# Tuning a minibinder against a Bacillus sigma 54-interacting regulator

The starting design was an 89-residue helical minibinder that laid its first helix across the target, a sigma 54-interacting transcriptional regulator from Bacillus.

Target sequence: MAKQFTKNDQPVLITGEIGTGKSRFAQEMAHSFAAQASMKYIYCPIVDEVTLQEAFTHAANHVLYLDEVSAFSIPMQHQVIRFLEDSPATKIIASSSLSLEAMSVSSSFLPELFYRLNVLHIP

Starting design: SKEAQERKQRLAALLPIFFKLIDRNENNPEIMEELEGFMANEMPELYAFYEGEGVSFEEVLAYLNELAEDEEFIDKFARFVKSIIRKVQ

Folding the sequences together gives this model.
Amino acid sequence: MAKQFTKNDQPVLITGEIGTGKSRFAQEMAHSFAAQASMKYIYCPIVDEVTLQEAFTHAANHVLYLDEVSAFSIPMQHQVIRFLEDSPATKIIASSSLSLEAMSVSSSFLPELFYRLNVLHIP
Amino acid sequence: SKEAQERKQRLAALLPIFFKLIDRNENNPEIMEELEGFMANEMPELYAFYEGEGVSFEEVLAYLNELAEDEEFIDKFARFVKSIIRKVQ
Repeated sequence: MAKQFTKNDQPVLITGEIGTGKSRFAQEMAHSFAAQASMKYIYCPIVDEVTLQEAFTHAANHVLYLDEVSAFSIPMQHQVIRFLEDSPATKIIASSSLSLEAMSVSSSFLPELFYRLNVLHIP
Repeated sequence: SKEAQERKQRLAALLPIFFKLIDRNENNPEIMEELEGFMANEMPELYAFYEGEGVSFEEVLAYLNELAEDEEFIDKFARFVKSIIRKVQ
């Protein structure tokens, strides 16, 4: 069961307010280690569609980490849905400090993407 | 090798989750004691880096690559993270 958690291709969604900083350098280190392990880290607020597509190519059959996924435009959210459909073996980890459920109600976040990411929820 | 890369990817997936749990629970002393306790006992060089105790970024990356070779540790870490997730849900 423990190996299933870390080897499972089910998406992980991490939610809740961003903390104030004791772990910040350690989080950067974790992202640097992930890059060495062929995981692709994306800070969603600064990424455009071309960069996102390039990230999908590198992440196929590996792990993709989408940090602050609520920042993606609707077209970019559709690109994520298409990627998940095309590359089911890729493990997705996403985070959001904003409520994706509330954004789905206000049409700022696609309900289909929310349901695809919200499989293993970490509050 | 493929097994080594797979082990490294497992550790690489757990670390961001672990530090997000720390970030989200900064105001929960009981959970923080468990998280920091596990790190101090099981990943002491990572704990030293986290505490600012003179471990460089490059040193901790090298340390993590060594930890990634230890499947028994990775299994223990995964079980620990899962246990914390159940407590905070």

Binder helix 1 ran from target F33 and A37, past A26 and I14, to the loop around target G19. Helices 3 and 4 covered target M29, helix 5 reached target I122, and binder E36 and E51 formed salt bridges with target K22.

All structures and binding changes here were computed from predicted interfaces, not measured. Each trial mutated the best design so far and was compared with it. Residues belong to the binder unless marked as the target's.

## Along helix 1

Trial 1, Q5N+R24K, scored about level with the starting design, which was retained. Q5 had only grazed the target, and asparagine made no lasting contact. R24 had hydrogen-bonded to the backbone of target T15 and G16. Lysine kept the T15 bond, added one to target P123 and lay against target I14 and I122. Meanwhile, K20 lost its salt bridge to target D67, so gains and losses may have cancelled.

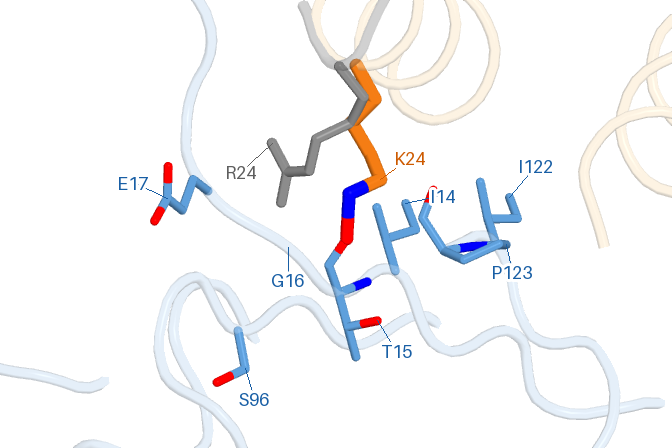
R24K near target T15, G16 and P123, with the old side chain gray, the new one orange and target residues blue. Only one of the repeated predictions is pictured each time, with dashes for its possible hydrogen bonds; the discussion ignores those that don't recur across predictions.

In trial 2, K8F+F19Y was predicted to bind worse. K8 had rested on target F33, Q36 and A37, and F19 on target A26 and Q27. The variant had no reliable pose, leaving it unclear whether the new ring or the added hydroxyl was responsible.

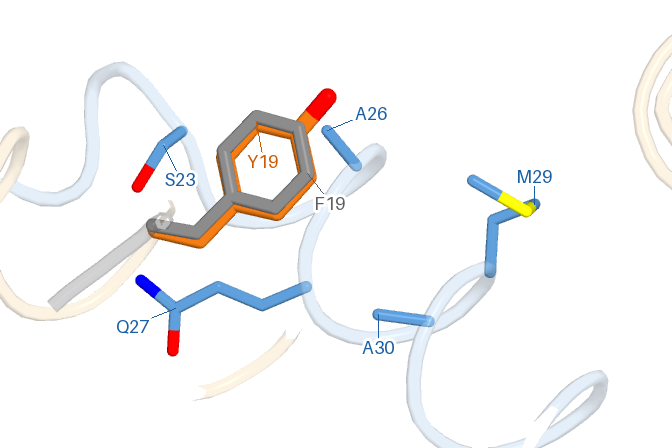
F19Y beside target S23, A26, Q27 and A30.

E6Y+K8R, in trial 3, left predicted binding essentially unchanged and was not kept. Tyrosine gave up the salt bridge from E6 to target K7, and arginine only brushed the residues K8 had packed against. That salt bridge therefore seemed dispensable.

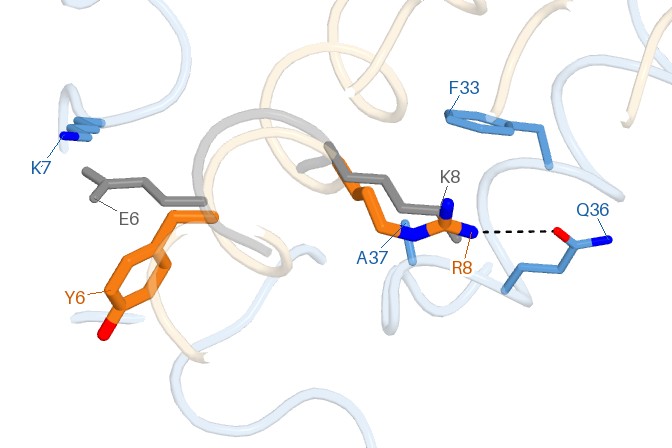
K8R and E6Y with target K7, F33, Q36 and A37.

Trial 4 combined R10D+R24K and outperformed the starting design in silico, becoming the best design so far. R10 had lain among target K3, T6 and K7. Aspartate kept a hydrogen bond to target T6 and added bonds to the backbone of target F5 and T6, while K24 repeated its contacts from trial 1. An acid plausibly suits this lysine-rich stretch, although neither mutation was tested alone.

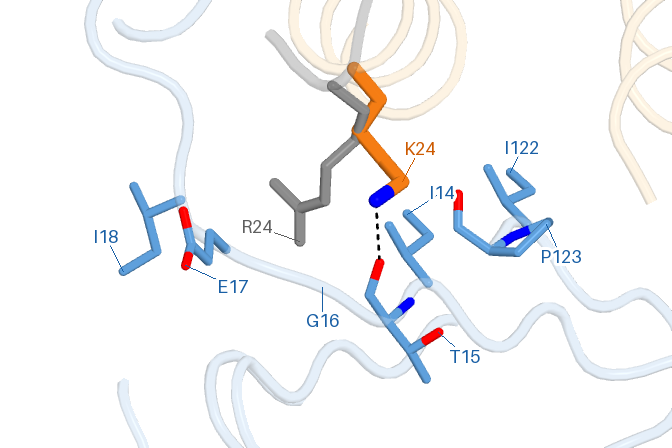
R24K with target I14, T15, G16, I122 and P123.

With L14F in trial 5, predicted binding was stronger, and the mutation was carried forward. Leucine had packed against target F5, whereas the ring merely grazed target K7, so direct contact does not explain the gain. The helix may have settled differently: L15 now met target A30, F19 met target Q27, and D23 bonded to the backbone of target G21.

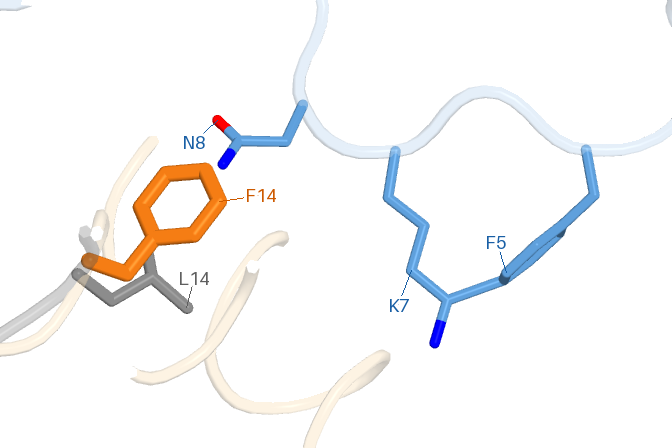
L14F near target F5, K7 and N8.

## The target's strands and neighbouring helix

Trial 6, I17Y+N65T, scored far below the best design so far. I17 had sat on the target strand residues V12 and I93. Tyrosine reached target I14 as well, but Q9 and A13 lost contact with target H62 and V63, suggesting that the larger ring displaced the helix. Position 65, in helix 4, was marginal before and after, though its share cannot be separated.

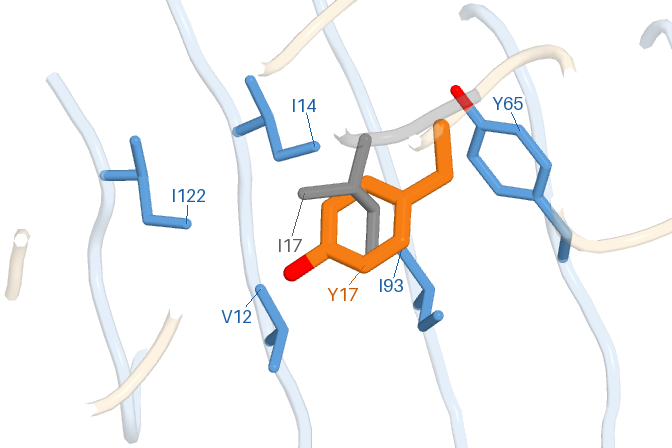
I17Y against target V12, I14 and I93.

V88Y+Q89H was predicted to destabilize the complex greatly in trial 7. At the binder's C-terminus, V88 had skimmed target P123, and tyrosine found no stable partner. Histidine preserved the bond from Q89 to the backbone of target H121 but lost the packing there. Two rings may have fitted this edge poorly.

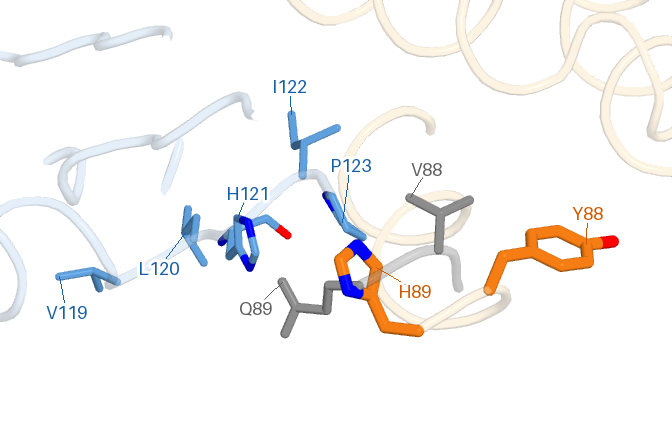
Q89H and V88Y alongside target L120, H121, I122 and P123.

In trial 8, L11A made predicted binding much weaker. Alanine still touched target F33, but a methyl group covers far less of an aromatic ring than leucine does. Nearby, A12 lost contact with target F33 and A13 with target V63, so leucine probably helped seat this part of helix 1.

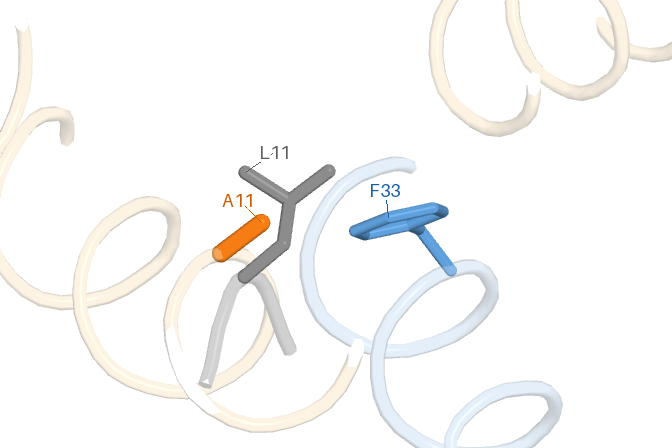
L11A next to target F33.

Trial 9, F14L+K24E, underperformed badly in silico and yielded no dependable pose. It undid the favorable mutation from trial 5 and reversed the charge at position 24. Glutamate cannot donate a hydrogen bond as lysine had to the backbone of target T15, and target E17 might repel it. Either mutation could have contributed.

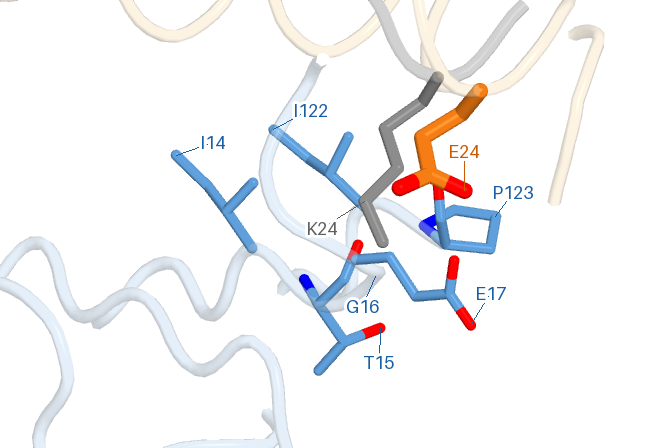
K24E near target T15, E17 and P123.

I22D+Q89L, in trial 10, was predicted to bind far worse. I22 had packed against target S23, which aspartate hardly reached. Leucine at position 89 shifted onto target P123 and lost the bond to the backbone of target H121. Placing a charge at a packing site and removing a hydrogen-bonding amide were both plausible costs.

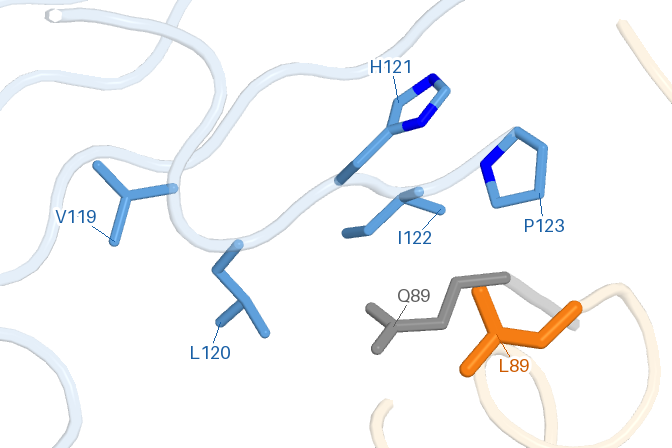
Q89L with target H121, I122 and P123.

Trial 11 introduced L21V+I74L and scored well below the best design so far. L21 had rested on target I122, and the shorter valine kept only a glancing contact, probably weakening the hydrophobic packing. Position 74, in helix 5, had no persistent target contact in either form, so any effect there was likely indirect.

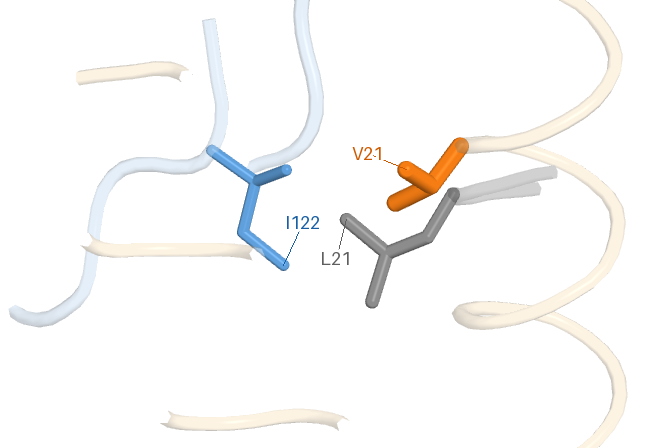
L21V facing target I122.

Predicted binding fell sharply with I17M in trial 12. Methionine retained target V12 and I93 and even reached target I122, yet farther along the helix F19 lost target Q27 and D23 lost its bond to target G21. Together with the tyrosine variant, this suggested that compact, branched isoleucine fitted better than a longer side chain. Extra contacts did not guarantee a better fit.

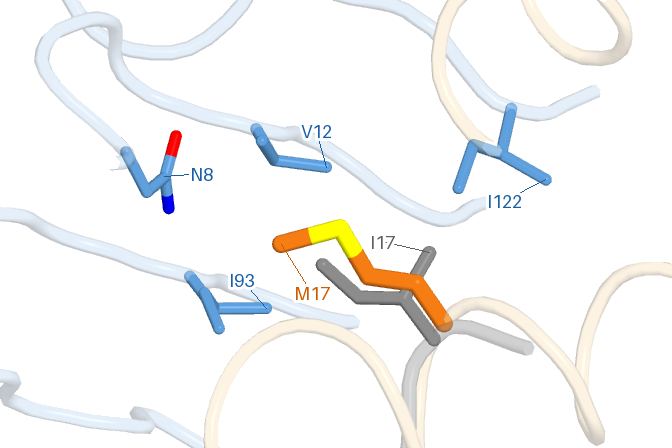
I17M among target V12, I93 and I122.

## Around the target's glycine-rich loop

Trial 13 tested F19Y alone, and it was predicted to destabilize the complex severely. Phenylalanine had packed against target A26 and Q27, whereas no convincing pose emerged with tyrosine. The only difference was a hydroxyl, which may have lacked room or a hydrogen-bond partner. This mutation could also have accounted for trial 2.

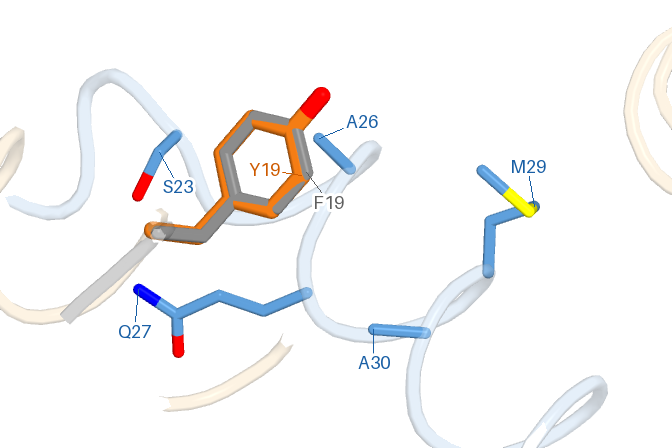
F19Y near target A26, Q27, M29 and A30.

In trial 14, K24R+D75E underperformed by a wide margin in silico. Arginine bonded to the backbone of target T15 and G16 again, but gave up lysine's packing on target P123. Position 75, in helix 5, traded a faint contact with target F5 for one with target A2. D23 and Y50 also lost bonds to target G21 and K22. These losses may have mattered, but neither mutation could be singled out.

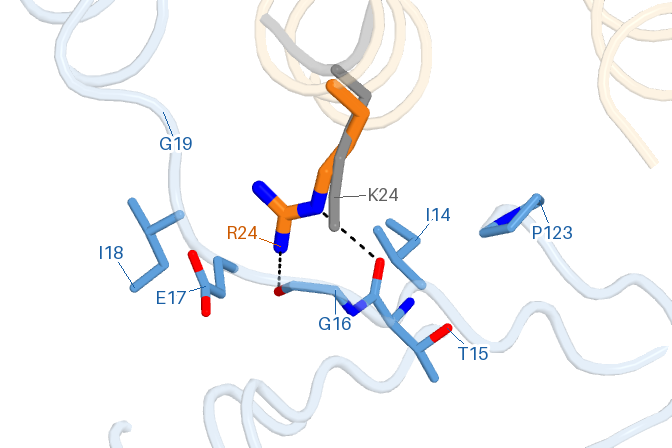
K24R beside target T15, G16, G19 and P123.

## Helix 1 and the flanking helices

Q9M+F19K scored far lower in trial 15, with no trustworthy pose. Q9 had packed against and hydrogen-bonded to target H62, and methionine is poorly equipped for that bond. Lysine put a charge where F19 had covered target A26. Like the tyrosine result, this was consistent with a need for a nonpolar side chain at position 19.

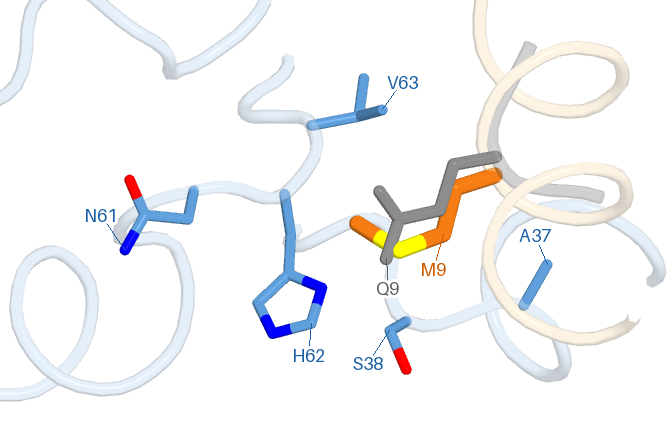
Q9M laid onto the earlier design's pose, near target A37, H62 and V63.

Trial 16, F19Y+E36Q, was also predicted to bind much worse and could not be placed with confidence. Neutralizing E36, in helix 2, removed the charge behind its salt bridge to target K22. Because F19Y had a similar effect alone, the trial revealed little about position 36.

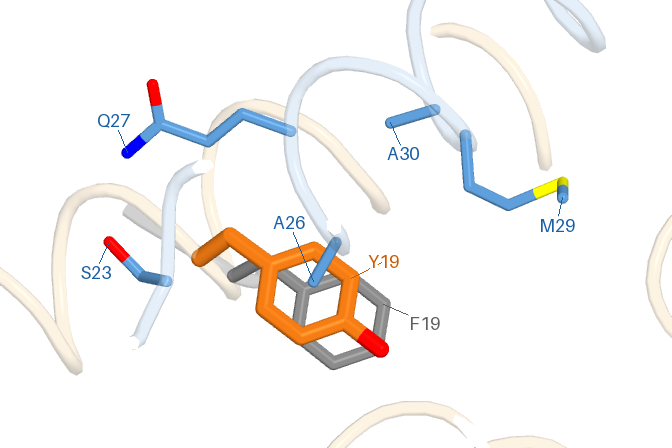
F19Y with target S23, A26 and Q27.

In trial 17, K8R+F57Y was predicted to stabilize the complex and became the best design so far. F57, in helix 4, had packed against target M29 and S32. Tyrosine stayed on M29 and hydrogen-bonded to S32, so this hydroxyl had a polar partner. R8 loosened lysine's contacts with target F33 and A37, while D10 and K82 gained contacts with target N8. Since K8R had appeared in a neutral pair, F57Y was the likelier contributor, though it was never isolated.

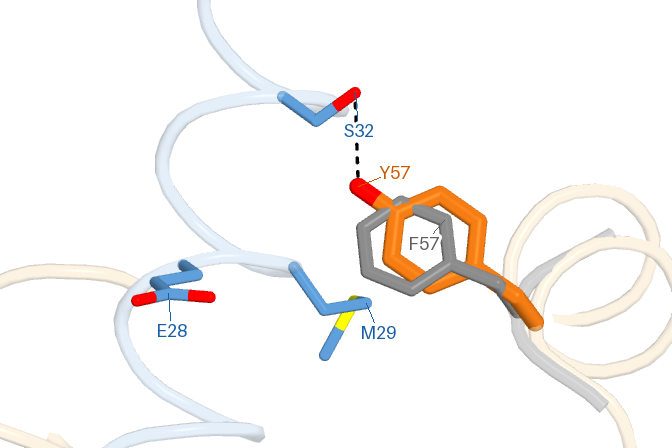
F57Y beside target E28, M29 and S32.

With E36D+L64G in trial 18, predicted binding was far weaker. The shorter acid no longer reached target K22. Glycine removed the helix 4 side chain that had covered target M29 and F33, and L61 also slipped off M29. Glycine tends to destabilize helices as well, so the binder's own fold may have suffered.

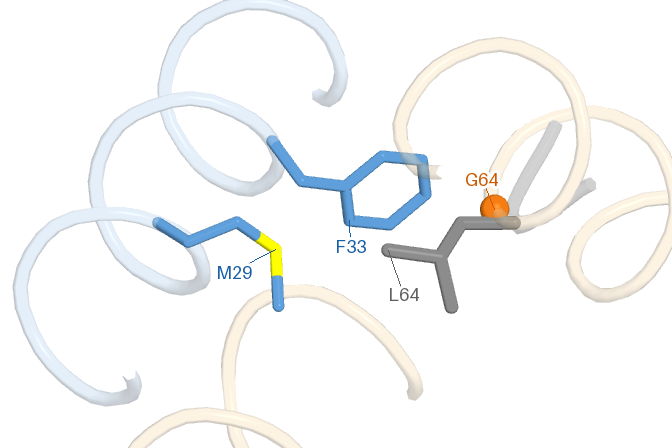
L64G opposite target M29 and F33.

Trial 19, A12F+A78L, scored far below the best design so far and gave no credible pose. A12 had fitted against target A34, while A78, in helix 5, had just brushed target N8. Both replacements added bulk, and crowding at either site was a possible cause.

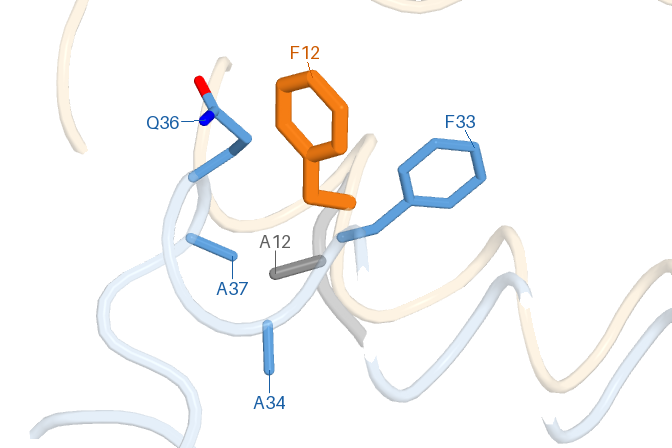
A12F near target F33, A34 and A37.

## The interface as a whole

The best design overall came from trial 17 and carried K8R+R10D+L14F+R24K+F57Y. It was predicted to bind far better than the starting design, with a confidently modelled interface. Whether it really binds is unknown.

Final design: SKEAQERRQDLAAFLPIFFKLIDKNENNPEIMEELEGFMANEMPELYAFYEGEGVSYEEVLAYLNELAEDEEFIDKFARFVKSIIRKVQ

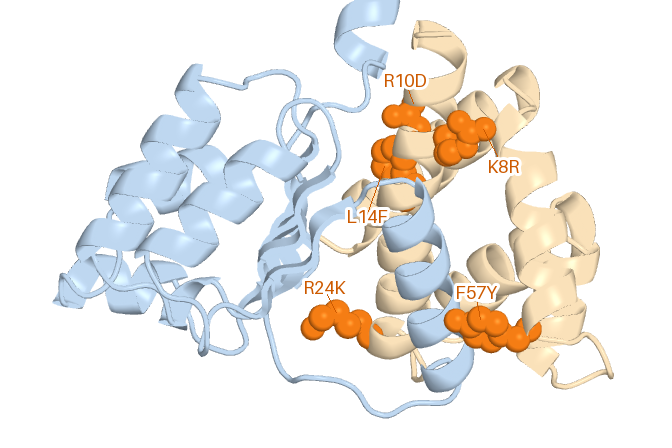
The final complex, with the target pale blue, the binder pale orange and side chains that differ from the start as orange spheres.

The predictions favored a closely fitted, nonpolar face on helix 1. Single mutations gave the clearest evidence: leucine at 11 against target F33, isoleucine at 17 on target V12 and I93, and phenylalanine at 19 over target A26 and Q27. Phenylalanine was also preferred at 14, for less obvious reasons. Paired mutations supported a small residue at 12, leucine at 21 against target I122, isoleucine at 22 on target S23, and leucine at 64 over target M29 and F33.

Around that core, the favored design placed polar groups beside specific partners. D10 formed a salt bridge with target K91 in the final model, and E36 was long enough to reach target K22. Q9 bonded to target H62, Y57 to target S32, and K24 and Q89 to the backbone of target T15 and H121. These preferences were less certain because they came from paired mutations.

The predictions argued against shortening the leucines at the interface, lengthening position 17 and adding polarity at 19. More tentatively, they disfavored bulk at 12, an acid at 22 or 24, and rings at the binder's C-terminus.